# Editing an antibody Fv against a DNA-binding protein

A tryptophan on a helix of the target, a DNA-binding protein, touches both the heavy chain (HC) and the light chain (LC) of this antibody Fv. Every structure and binding outcome here is computed rather than measured.

Target: MDASGQPTLDEIEDRFAALAAGRLSRDEADRWAARWVVEDGTAWDDLSWWALNCLYGIDVPAGESGGYLHDDEQVRGWLAELRKRRAR

Starting design: VH: QLQLQESGPGLVKPSETLTLTCTVSGGSINNENDLWVWIRQPPGKGLEWIGHIFDSGIADYNPSLKSRVTVSVDTSKNQFSLKLNSVAATDTALYYCARGPDDTDPSRIDIWGQGTLVTVSS VL: QSALTQPASVSGSPGQSITISCTGTSSYARYFIPYSWYQQHPGKAPELMIYKDSRRPSGVSDRFSGSKSGNTASLTISGLQAEDEADYYCSSSFGPAIVVFGGGTKLTVL

Numbering is sequential along each chain, and residues without an HC or LC label belong to the target. That tryptophan is W50. The HC also meets a helical face carrying Q74, W78, E81 and R85, while the LC covers loop residues including Y56, V60 and L69. Each candidate is made from the incumbent, the best design so far, and compared with it.

## LC R30→N

LC R30, in CDR-L1, only grazes Y56. Next to the incumbent, the asparagine variant is predicted to bind about equally well. LC N30 hydrogen-bonds to Y56, and LC P96 picks up contact with N53. The new hydrogen bond may do little more than replace one to water. The starting design remains the incumbent.

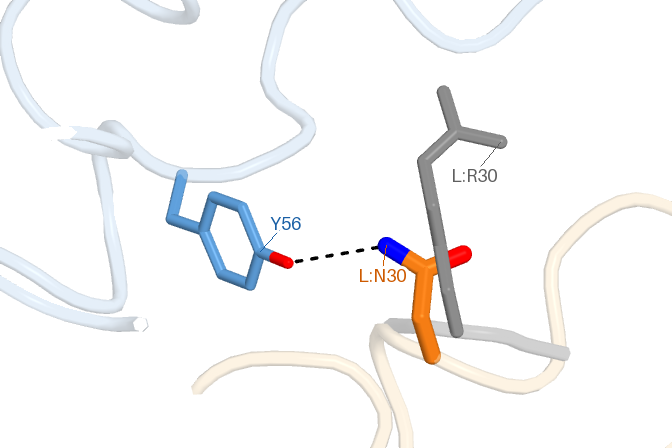
LC R30→N beside target Y56, with the old side chain gray, the new one orange and the target residue blue. The close-ups each come from a single predicted structure, whose polar contacts are dashed; some don't hold up in repeat predictions, and the text doesn't count them.

## LC P34→Y

LC P34, also in CDR-L1, has no consistent contact with the target. Judged against the incumbent, tyrosine confers improved predicted binding. LC Y34 just reaches W49, which is thin evidence for a mechanism. The longer side chain may begin to cover the tryptophan, or removing proline may relax the loop. The edit is carried forward.

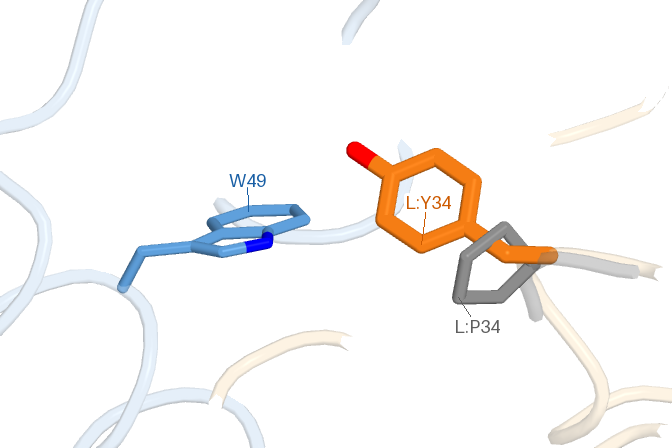
LC P34→Y with target W49.

## LC Y28→Q

LC Y28 in CDR-L1 rests against V60. The short version for this edit: no real change in predicted binding. Glutamine still lies against V60, and a backbone hydrogen bond appears between LC R30 and Y56. Covering this small valine apparently needs no aromatic ring. The incumbent keeps its tyrosine.

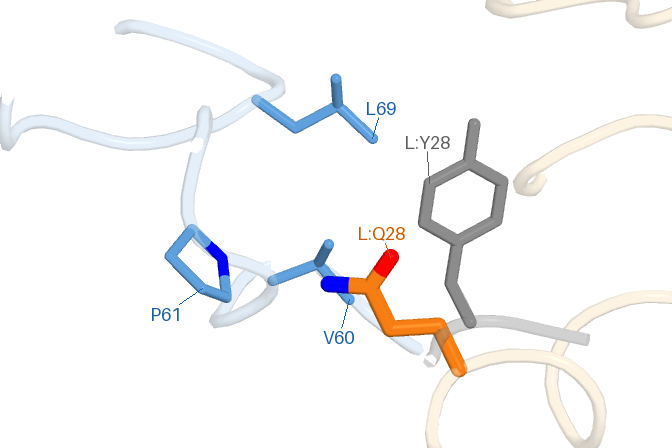
LC Y28→Q with target V60, P61 and L69.

## LC G95→H

LC G95 in CDR-L3 makes only glancing contact with N53. For modelled binding, histidine is detrimental. It packs against N53, but HC F54 loses contact with E81, and HC D55 loses its salt bridge to R88. Adding bulk where there was no side chain may shift the Fv or strain the loop. Glycine stays.

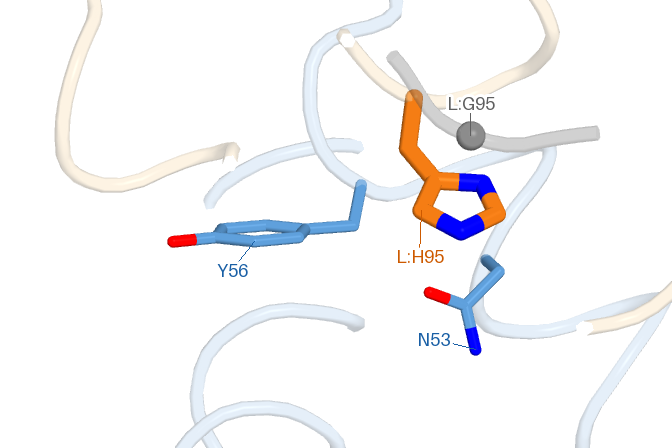
LC G95→H with target N53 and Y56.

## HC D60→N/LC R55→N

HC D60 in CDR-H2 hydrogen-bonds to Q74 and W78, while LC R55 in CDR-L2 has no lasting target contact. In this candidate, predicted recognition of the target is better.

HC N60 keeps the same partners, and LC N55 remains unengaged. Elsewhere, LC Y34 gains a hydrogen bond to W49, a backbone hydrogen bond links LC R30 with Y56, and LC P96 leaves W78. A neutral amide may be easier to bury than a carboxylate against this acidic target, but neither edit is tested alone, so neither can take the credit. Both are carried forward.

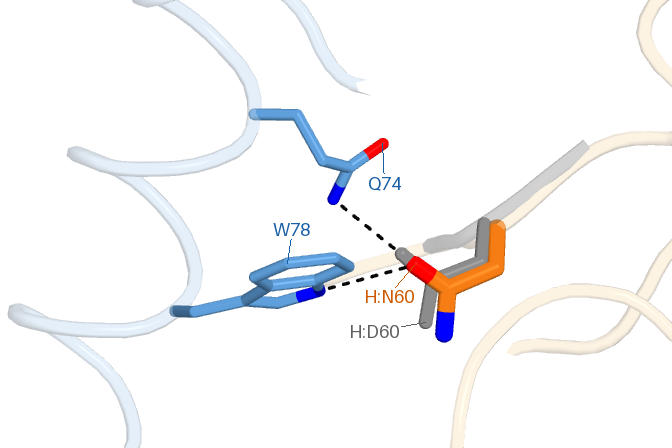
HC D60→N with target Q74 and W78.

## LC Y34→L

LC Y34 now hydrogen-bonds to W49. Next to the incumbent, the leucine variant is predicted to bind far worse. Leucine is shorter, lacks a hydroxyl and holds no steady contact with the target. Since proline also trails tyrosine here, reach and a polar tip probably matter more than hydrophobicity alone. Tyrosine is retained.

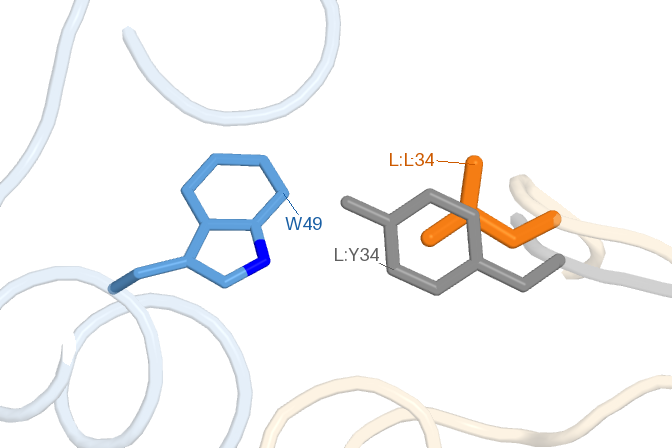
LC Y34→L with target W49.

## LC I33→F

LC I33 in CDR-L1 sits against V37 and Y56. Judged against the incumbent, phenylalanine confers sharply diminished predicted binding. The ring lies on W49 and N53 instead, and LC Y34 loses its hydrogen bond to W49, although LC P96 regains W78. The larger side chain seems to abandon a good fit and intrude on its neighbour's partner. The edit is dropped.

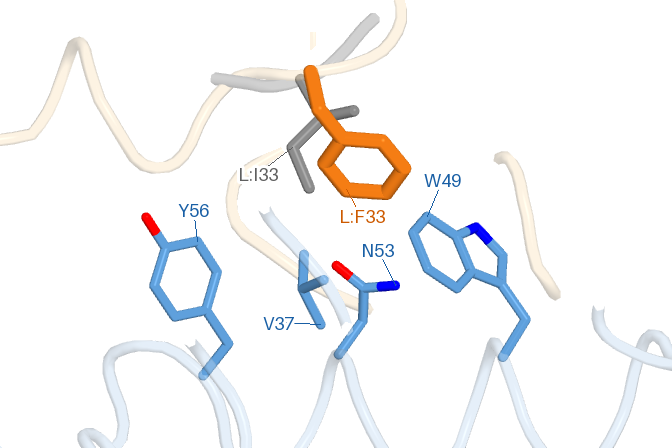
LC I33→F with target V37, W49, N53 and Y56.

## HC E32→Y/HC F54→N

HC E32 in CDR-H1 has a backbone hydrogen bond with R85 and lies along R88, forming a salt bridge. HC F54 in CDR-H2 touches W50. The short version for the pair: binding is expected to be worse.

HC Y32 keeps the backbone bond and contacts both arginines, but cannot form the salt bridge. HC N54 trades W50 for a hydrogen bond to E81. Gains elsewhere, including a bond from HC S56 to K84, come with losses: HC N60 to W78, HC T104 to D46 and LC P96 to W50. Lost charge pairing and poorer cover of W50 are both plausible causes that this candidate cannot separate. Neither edit is kept.

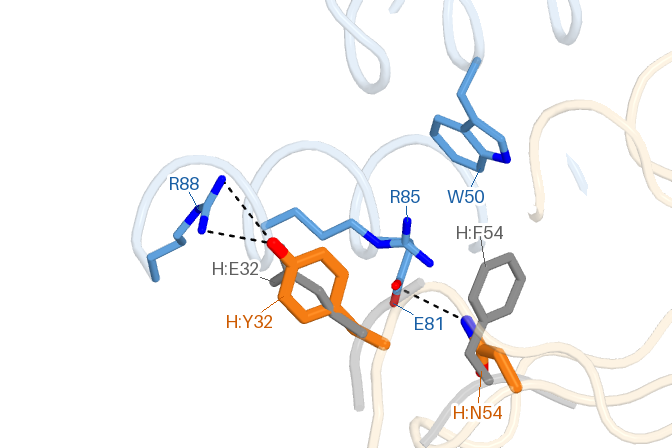
HC E32→Y/HC F54→N with target W50, E81, R85 and R88.

## HC T104→N

HC T104 in CDR-H3 nestles against D46, W49 and W50. For predicted binding, asparagine is beneficial. It stays against both tryptophans and adds hydrogen bonds to the backbone of D46 and W50. Its amide probably reaches main-chain groups that the shorter threonine cannot. This candidate becomes the incumbent.

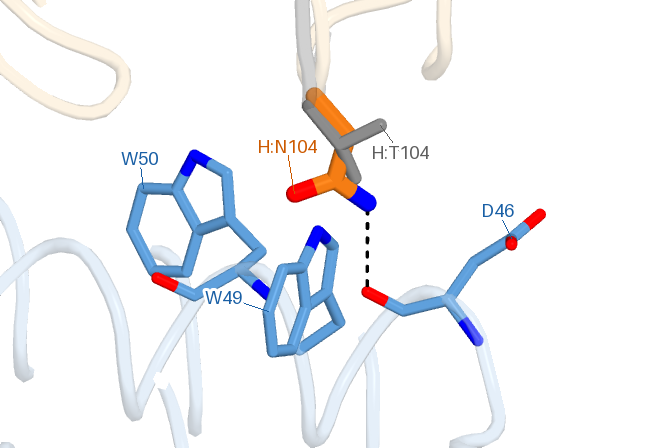
HC T104→N with target D46, W49 and W50.

## LC P96→E

LC P96 in CDR-L3 fits against W50, N53 and C54. In the glutamate variant, computed recognition is far poorer. No reliable pose emerges, so its contacts cannot be described. A likely explanation is the cost of pushing a charge into a largely nonpolar spot, perhaps compounded by a looser loop. Proline stays.

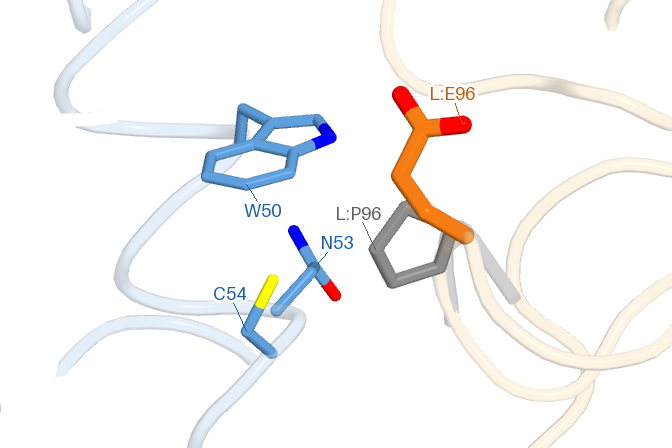
LC P96→E laid onto the earlier design's pose, with target W50, N53 and C54.

## LC Y31→N

LC Y31 in CDR-L1 spreads across Y56, G57 and V60. Next to the incumbent, the asparagine variant is predicted to bind worse. LC N31 merely brushes Y56 and G57, suggesting that it is too small and polar to cover this loop. LC R30 gains a salt bridge to D30 and packing against Y56, apparently without making up the loss. The incumbent stands.

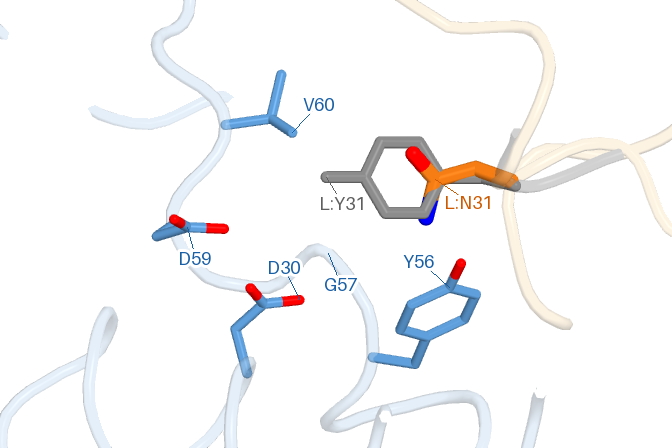
LC Y31→N with target D30, Y56, G57, D59 and V60.

## HC D103→F

HC D103 in CDR-H3 touches W50 and forms a salt bridge with R85. Judged against the incumbent, phenylalanine confers improved modelled binding. The salt bridge goes, and the ring packs against D46, W50 and R85. An aromatic face suits both tryptophan and the flat end of arginine, and removing a negative charge near D46 may also help. The edit is carried forward.

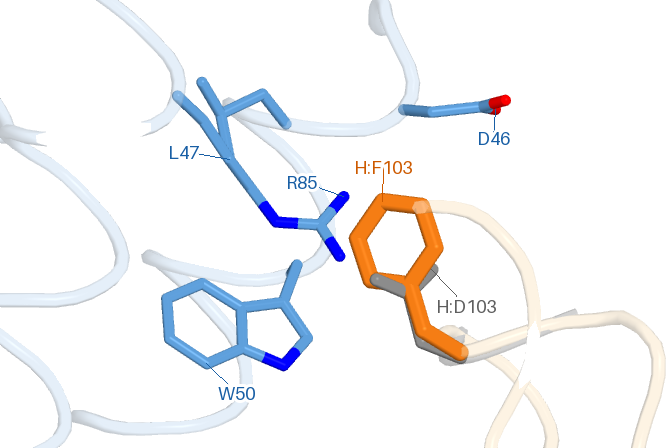
HC D103→F with target D46, L47, W50 and R85.

## LC I98→M

LC I98 in CDR-L3 contacts L69 and H70. The short version for methionine: predicted binding hardly moves. It keeps L69 but lets go of H70, and the backbone hydrogen bond between HC A59 and Q74 disappears. A hydrophobic side chain against L69 may be all this position needs. The incumbent keeps isoleucine.

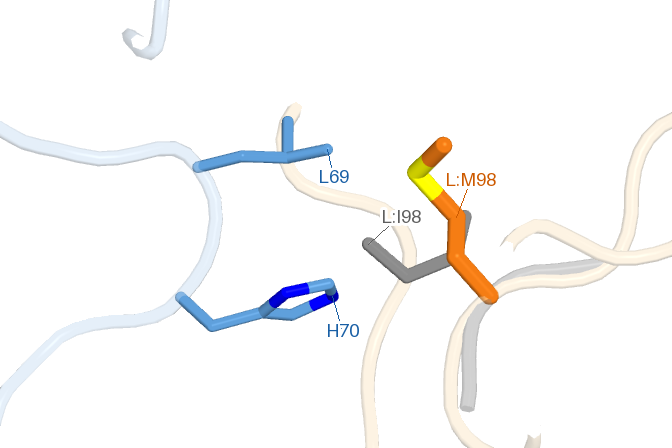
LC I98→M with target L69 and H70.

## LC Y31→M

The incumbent's LC Y31 still covers Y56, G57 and V60. For computed binding, methionine is neutral. It packs against Y56 and G57, while LC Y28 gains P61, LC I33 gains N53 and LC P96 loses W50. Taken with the asparagine result, this suggests that the position needs nonpolar bulk but can do without a ring. Tyrosine remains.

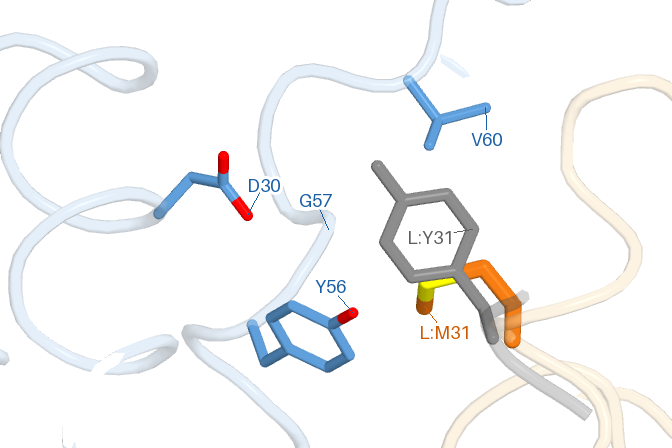
LC Y31→M with target D30, Y56, G57 and V60.

## HC N104→T

This edit restores the starting residue in place of HC N104, which touches W49 and W50 and hydrogen-bonds to the backbone of D46 and W50. In the threonine variant, predicted recognition is intact.

HC T104 rests on D46 and W49 without those bonds, while HC F103 gains L47 and LC I33 gains N53. Asparagine's earlier advantage came beside HC D103, so the phenylalanine now next door may compensate for its loss. An edit's value can depend on its neighbours. The incumbent keeps asparagine.

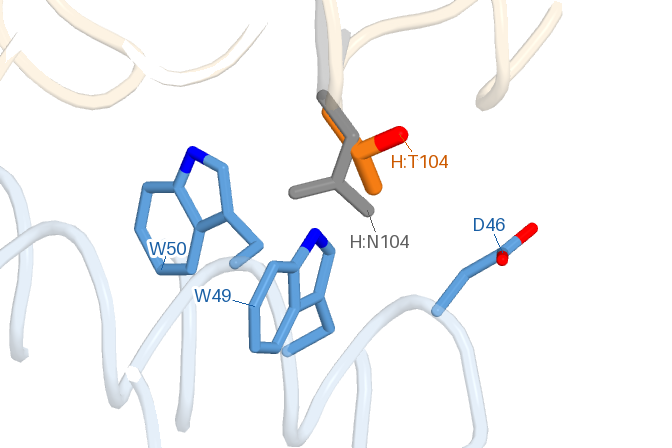
HC N104→T with target D46, W49 and W50.

## LC Y28→T

LC Y28 leans on V60. Next to the incumbent, the threonine variant is expected to bind about as well. LC T28 has no persistent target contact, and LC I33 picks up N53. With glutamine also tolerated, the position appears to contribute little, perhaps because LC Y31 and LC F94 already cover V60. The edit is not adopted.

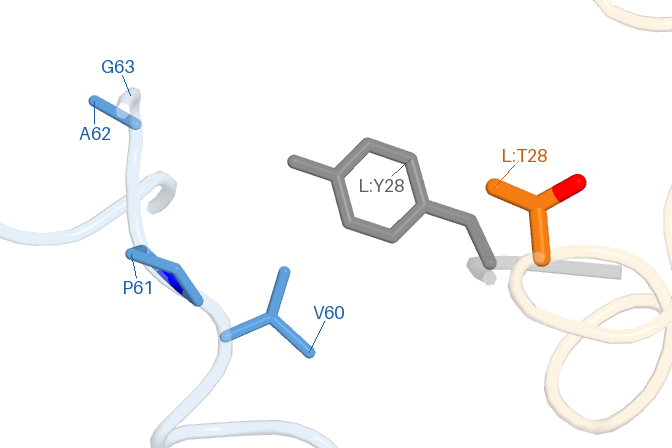
LC Y28→T with target V60, P61, A62 and G63.

## HC N104→Y/LC F94→L

HC N104 bonds to the backbone of D46 and W50 and lies against W49 and W50. LC F94 in CDR-L3 spans G57, V60 and L69. For predicted binding, the pair is detrimental.

HC Y104 packs against D46, L47 and W50 without the hydrogen bonds, and LC L94 reaches only L69. HC F54 loses W50 and R85, and HC A59 loses its backbone bond with Q74, while the gains include a salt bridge from HC D55 to K84. Tyrosine may crowd the helix, leucine may leave the loop underpacked, or both. Neither edit is carried forward.

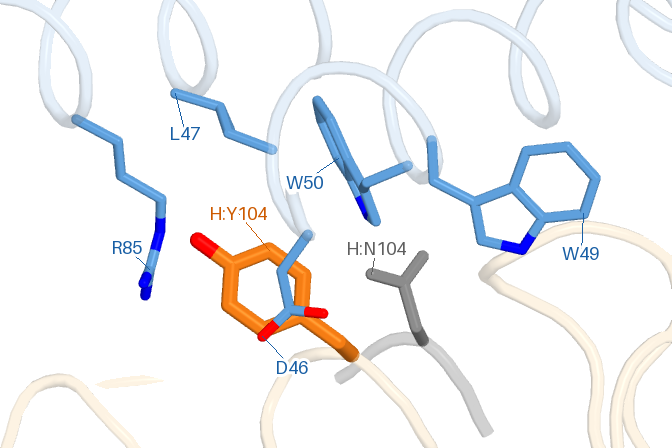
HC N104→Y with target D46, L47, W49, W50 and R85.

## LC P96→W

LC P96 sits against W50, N53 and C54. Judged against the incumbent, tryptophan confers no clear change in modelled binding. It contacts W50 and W78. Q74 gains a hydrogen bond with HC K66 and loses those with HC A59 and HC N60, while HC S56 leaves K84. Given the glutamate result, this spot seems to accept bulk much more readily than negative charge. The incumbent is unchanged.

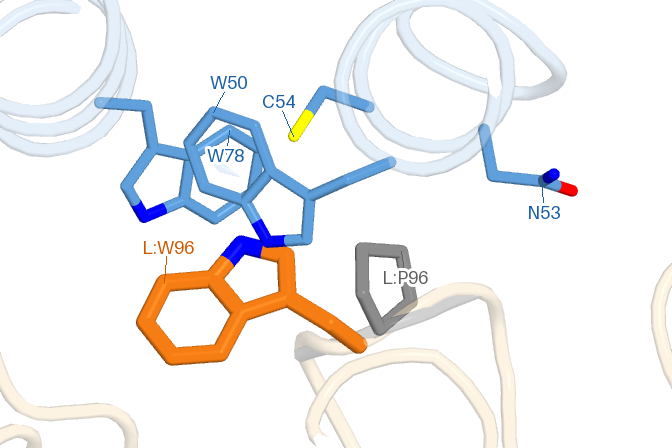
LC P96→W with target W50, N53, C54 and W78.

## The resulting design

The best design overall is the incumbent established by HC D103→F. It carries HC D60→N/HC D103→F/HC T104→N/LC P34→Y/LC R55→N. It is predicted to bind far better than the start, and its interface is modelled with confidence.

Final design: VH: QLQLQESGPGLVKPSETLTLTCTVSGGSINNENDLWVWIRQPPGKGLEWIGHIFDSGIANYNPSLKSRVTVSVDTSKNQFSLKLNSVAATDTALYYCARGPDFNDPSRIDIWGQGTLVTVSS VL: QSALTQPASVSGSPGQSITISCTGTSSYARYFIYYSWYQQHPGKAPELMIYKDSNRPSGVSDRFSGSKSGNTASLTISGLQAEDEADYYCSSSFGPAIVVFGGGTKLTVL

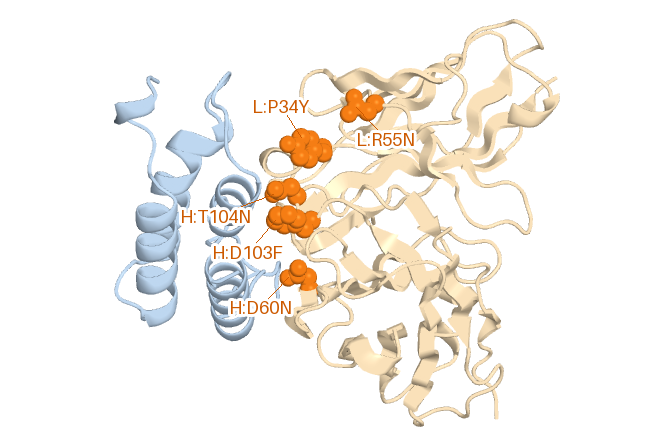
The whole final complex, with the target pale blue, the binder pale orange and the side chains that differ from the start as orange spheres.

## What this target wants from a binder

The predictions favor aromatic and nonpolar cover around W50, supplied by HC F103, HC F54 and LC P96, together with a tyrosine at LC 34 that can hydrogen-bond to W49. HC 104 suits a compact polar residue, with asparagine and threonine comparable once HC F103 is present.

Over the target's loops, they favor a substantial, largely nonpolar side chain at LC 31, either tyrosine or methionine, and isoleucine or methionine at LC 98. LC F94 spans the surface between them, though its contribution is not isolated. Along the polar helical face and its flanks, the favored design pairs HC N60 with Q74 and W78, HC S56 with E81, HC E32 and HC D55 with R88, and the framework residue HC K66 with D71. LC 28 and LC 30 tolerate the replacements tried.

The predictions argue most strongly against glutamate at LC 96, leucine at LC 34 and phenylalanine at LC 33. They also disfavor histidine at LC 95, asparagine at LC 31, and the pairs HC E32→Y/HC F54→N and HC N104→Y/LC F94→L. Overall, they favor side chains that engage the target's tryptophans while leaving the surrounding interface largely in place.